Engineer: This site mixes aromatic and aliphatic side chains with many acidic ones, so a binder has to cover greasy surface without burying unpaired charge. The target is a head-tail joining protein from Rhodanobacteraceae, possibly just one domain of it.

The target sequence is MTTAAPEFNALDDELFGEFAEQCSIVRGTDAPVITRCLVDDGAQTLGQHGRIIGNKRVLTFIKSEWSPARADQITVRGAMRKVDEILIDDGYTVQAVMHG

The starting minibinder, our first parent sequence, is SKRDEIAKKIARFFLENYPDLPREVYIDLIAFALKRNGMSVKNEKEIRDYISETIDEVKKELQ

What can we say about the pair?

Analyst: Nothing is measured in a lab: every structure is predicted, and each effect is judged from the computed interface. The starting binder has no reliable placement on the target, so it offers no contacts for comparison.

Engineer: If the binder carries F13Y, in helix 1, how does it fare?

Analyst: Likely on par with the parent sequence, which stays. Y13 rests against target L11, and its side chain hydrogen-bonds to the backbone of target E7, but these contacts bring no clear gain.

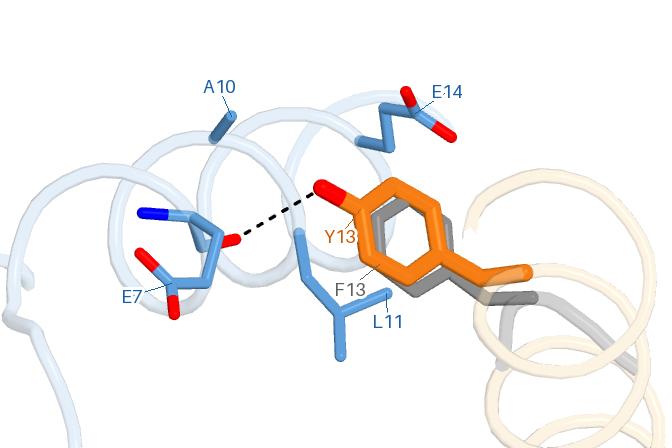
Binder edit F13Y near target E7, A10, L11 and E14, with the old side chain gray, the new one orange and target residues blue. Only one of the repeated predictions is pictured each time, with dashes for its possible hydrogen bonds; some don't hold up in repeat predictions, and the text doesn't count them.

Engineer: Do R3I and K9Q, both in helix 1, strengthen the binder's hold?

Analyst: No, predicted binding weakens, and both are dropped. Losing two positive charges may be costly against an acidic target, but the placement remains uncertain and neither edit can be blamed alone.

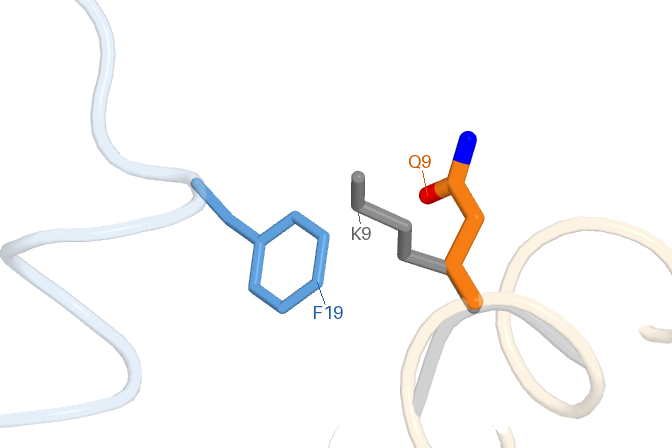
Binder edit K9Q near target F19, with the parent overlaid on the variant's model.

Engineer: Does a variant with E5T and F14K, also in helix 1, bind less well than the parent sequence?

Analyst: Yes, less well in the prediction, so we keep neither. Threonine is a poor helix former, and lysine puts charge in place of a hydrophobic ring. Either could matter; there are no dependable contacts to consult.

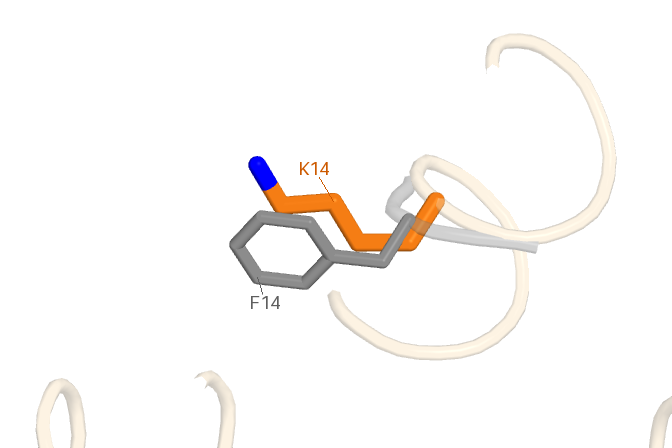
Binder edit F14K, with the parent overlaid on the variant's model and no target residue near enough to draw.

Engineer: Does A33K, in helix 2, damage the interface?

Analyst: No, binding likely holds, though the edit is not adopted. K33 lies against target F8 and L11, hydrogen-bonds to the F8 backbone and forms a salt bridge with D12. The cost of partly burying its charge may offset those contacts.

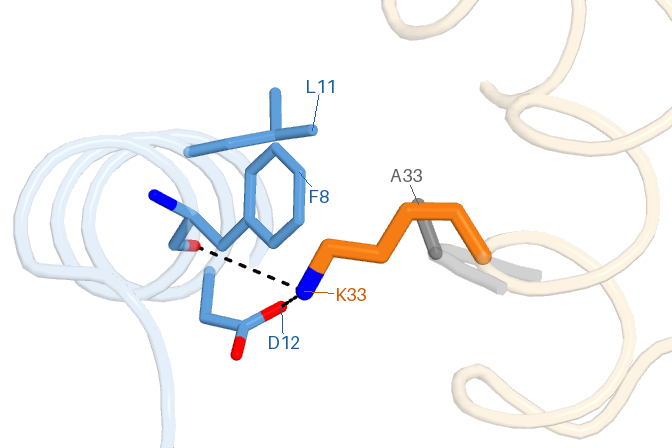
Binder edit A33K beside target F8, L11 and D12.

Engineer: Is K35L, further along that helix, an improvement or a liability?

Analyst: Neither; it is predicted to be neutral, and the parent sequence stands. With lysine or leucine here, the model cannot settle where the binder sits.

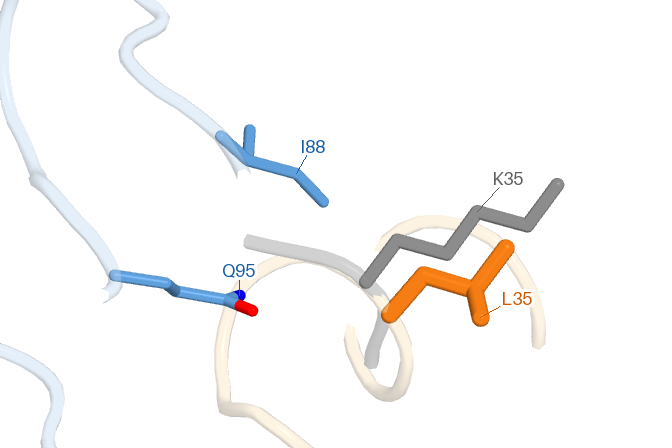
Binder edit K35L near target I88 and Q95.

Engineer: Is the effect of F32Y in helix 2, with K42E in a loop, positive, negative or null?

Analyst: Null, as computed, and neither is kept. The pair adds a hydroxyl and reverses a charge, but the binding position stays unresolved, and opposing effects could be cancelling.

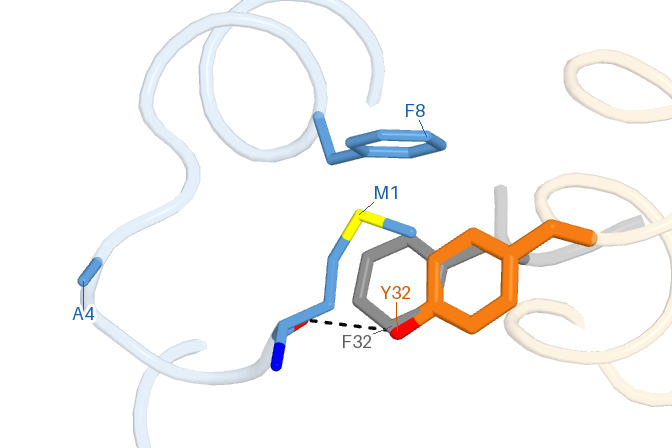
Binder edit F32Y near target M1, A4 and F8.

Engineer: How would L29T, in helix 2, compare with the parent sequence?

Analyst: Likely about level, so L29 stays. The smaller, more polar threonine touches target F8, without a clear benefit overall.

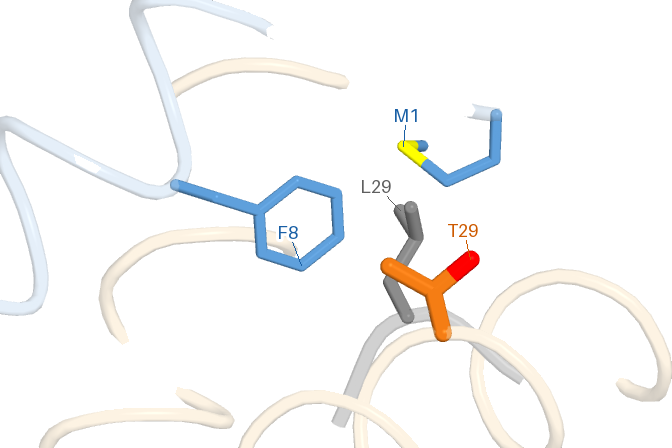
Binder edit L29T near target M1 and F8.

Engineer: Do E5P and F13A tighten binding?

Analyst: No, it is expected to weaken, and we discard them. Proline may disturb helix 1, while alanine removes a large hydrophobic surface. Without a trustworthy placement, both explanations remain inferences.

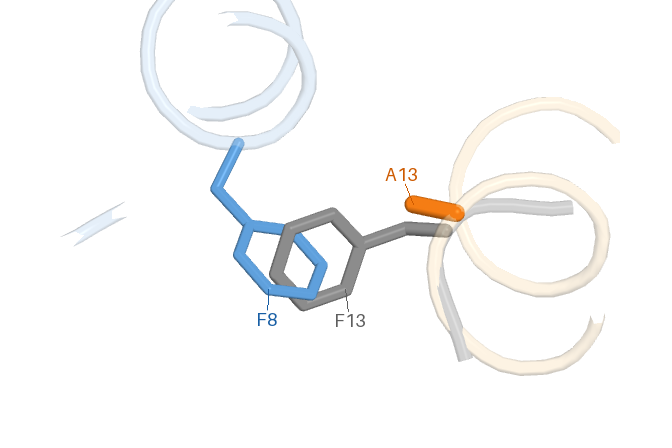
Binder edit F13A near target F8, with the parent overlaid on the variant's model.

Engineer: Does the R36F variant, changed in helix 2, bind less well?

Analyst: Yes, it is modelled as weaker, so R36 remains. A charged hydrogen-bond donor becomes a nonpolar ring, though no firm contacts show what is lost.

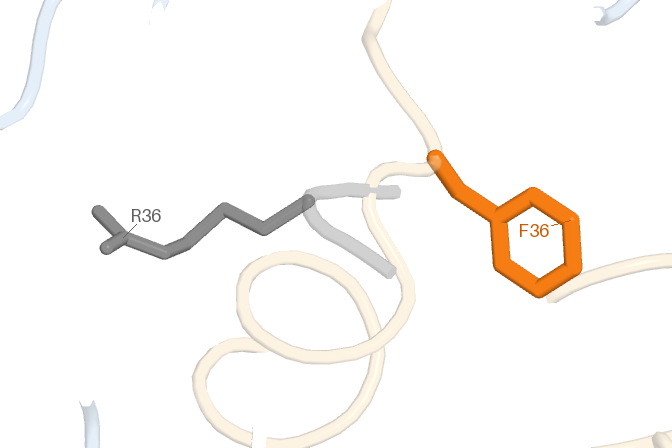
Binder edit R36F, with the parent overlaid on the variant's model and no target residue near enough to draw.

Engineer: Does R36M harm the interface?

Analyst: Yes, binding likely suffers, and this edit is dropped too. The placement is again uncertain. Since both a flexible chain and a rigid ring fall short, arginine's charge or hydrogen bonding is plausibly what matters.

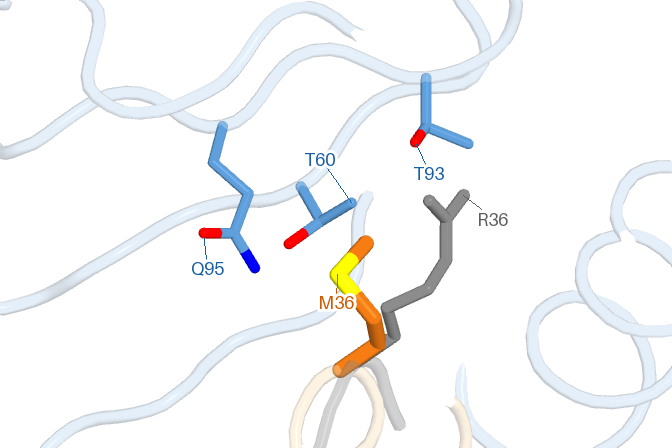
Binder edit R36M near target T60, T93 and Q95, with the parent overlaid on the variant's model.

Engineer: Does K9Q with the loop edit V41Q help or hinder?

Analyst: The pair is a predicted liability and is set aside. No reliable contacts explain it. Both pairs containing K9Q fare worse, which hints that the lysine is useful without isolating its effect.

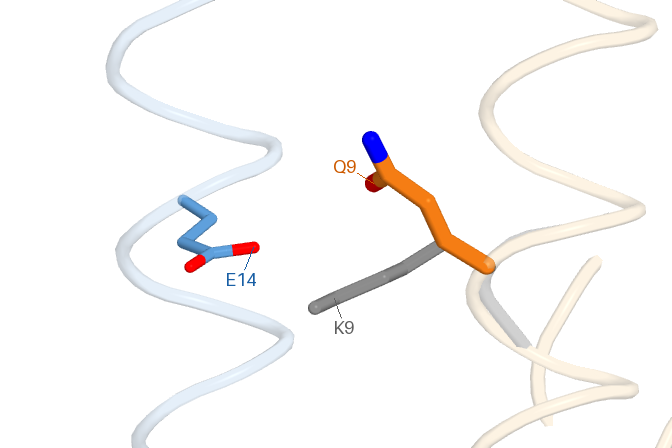
Binder edit K9Q near target E14, with the parent overlaid on the variant's model.

Engineer: What effect does K42P, in the loop, have on affinity?

Analyst: A positive one in the prediction, and this variant becomes the parent sequence. The binder now has a credible placement, yet P42 makes no consistent contact with the target. Proline restricts the backbone, so it may help by holding the loop in a suitable shape.

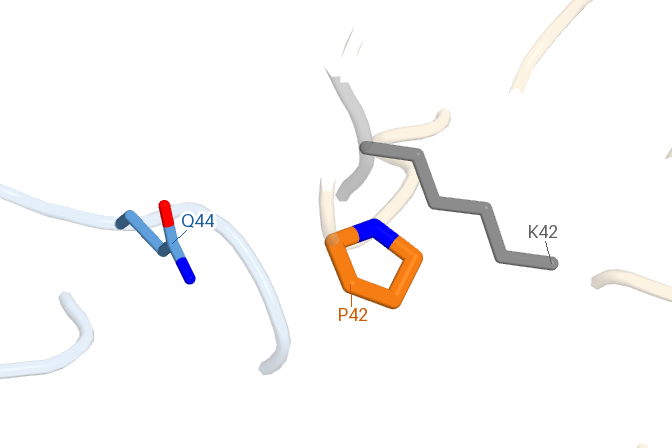
Binder edit K42P near target Q44, with the parent overlaid on the variant's model.

Engineer: With E5Q and F13W added to helix 1, how does the binder fare?

Analyst: Likely better, and both carry forward. Q5 lies against target F19, as E5 did, but without the negative charge. F13 touched target L11; the larger W13 reaches both L11 and E7. Binder A33 loses its contact with target F8. Broader packing and reduced acidity could each contribute, and this trial cannot separate them.

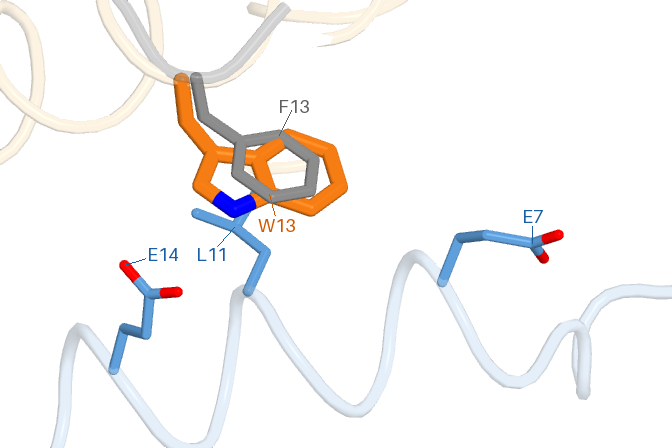
Binder edit F13W beside target E7, L11 and E14.

Engineer: Do N17R, in helix 1, and Y18D, in the following loop, strengthen the hold?

Analyst: Yes, modelled binding strengthens, and both join the parent sequence. Neither asparagine nor arginine at 17 engages the target consistently. Y18 only grazed target E7, and D18 puts a negative charge near that glutamate, which should be unfavorable. Binder A33 regains target F8, suggesting a shift in seating, but the edited residues' own contacts do not explain the gain.

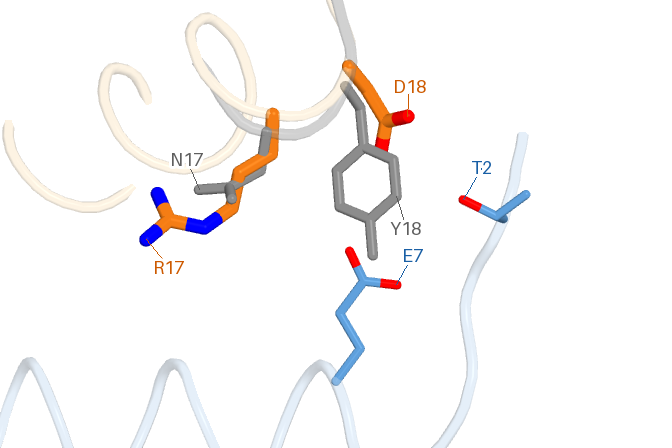
Binder edits Y18D and N17R near target T2 and E7.

Engineer: Does the A33I variant bind less well than this parent sequence?

Analyst: No, it is predicted to bind better, and we keep it. Alanine reached only target F8, whereas isoleucine covers F8 and L11. Elsewhere, binder K9 gains packing against target E14, while binder I10 loses target L11 and binder R36 loses target F8. Uncharged bulk probably suits this hydrophobic patch. Lysine reached the same residues without benefit, although in an earlier parent sequence.

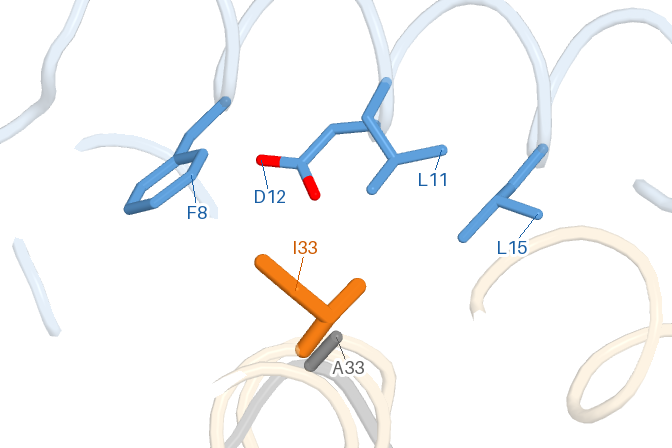
Binder edit A33I beside target F8, L11, D12 and L15.

Engineer: Does K2Q, at the start of helix 1, damage the interface?

Analyst: No, binding likely holds, and the parent sequence keeps K2. Both residues lie against target F19 and hydrogen-bond to its backbone. Glutamine gives up the salt bridge with target E21 but also removes a like charge near target R77, so the effects may cancel. Binder R36 also gains a backbone hydrogen bond with target Q95.

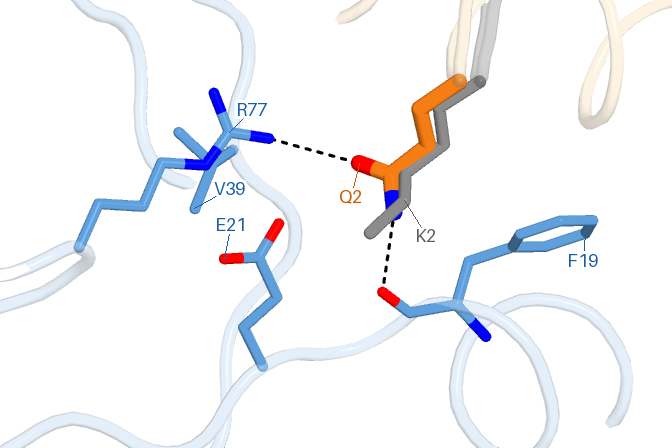
Binder edit K2Q beside target F19, E21, V39 and R77.

Engineer: Which design comes out best overall?

Analyst: The one carrying E5Q, F13W, N17R, Y18D, A33I and K42P. It is predicted to bind far better than the starting design, and its interface is modelled with confidence.

Its sequence is SKRDQIAKKIARWFLERDPDLPREVYIDLIAFILKRNGMSVPNEKEIRDYISETIDEVKKELQ

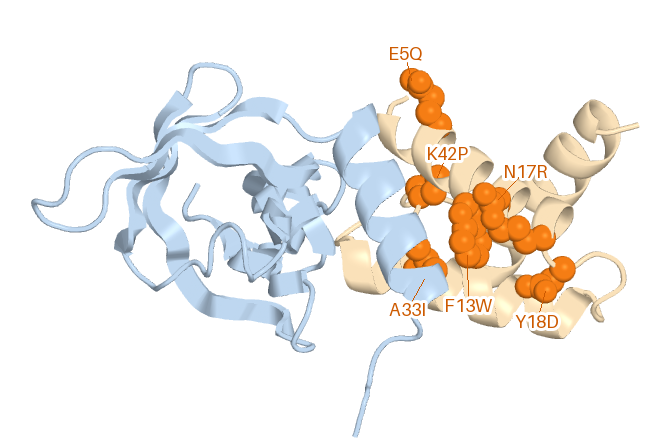
The whole final complex, with the target pale blue, the binder pale orange and side chains that differ from the start as orange spheres.

Engineer: So what does this target want from a binder?

Analyst: The predictions favor hydrophobic cover for the target's helical F8, L11, L15 and F19. Binder W13, F14 and I33 meet F8 and L11, with L29 and F32 also against F8. I6 and I10 cover L15, while K2, Q5, I6 and K9 gather around F19. Isoleucine at 33 has the most direct support; tryptophan at 13 improves the prediction only as part of a pair.

Around that patch, they favor long, positive side chains facing the acids. Binder K9 pairs with target E14 and E18. Binder R36 pairs with target D12 and D90 and hydrogen-bonds to N9, while binder N37 hydrogen-bonds to D12. At position 2, glutamine does about as well as lysine. Further along, binder K35, R36, N37 and S40 make backbone hydrogen bonds with target Q95, T93, T60 and D40, respectively, and proline at binder position 42 appears to help indirectly.

The predictions argue against nonpolar replacements for binder R36. More tentatively, because these edits come only in pairs, they discourage removing the charge at 9, stripping the rings at 13 or 14, or putting proline at 5 in helix 1.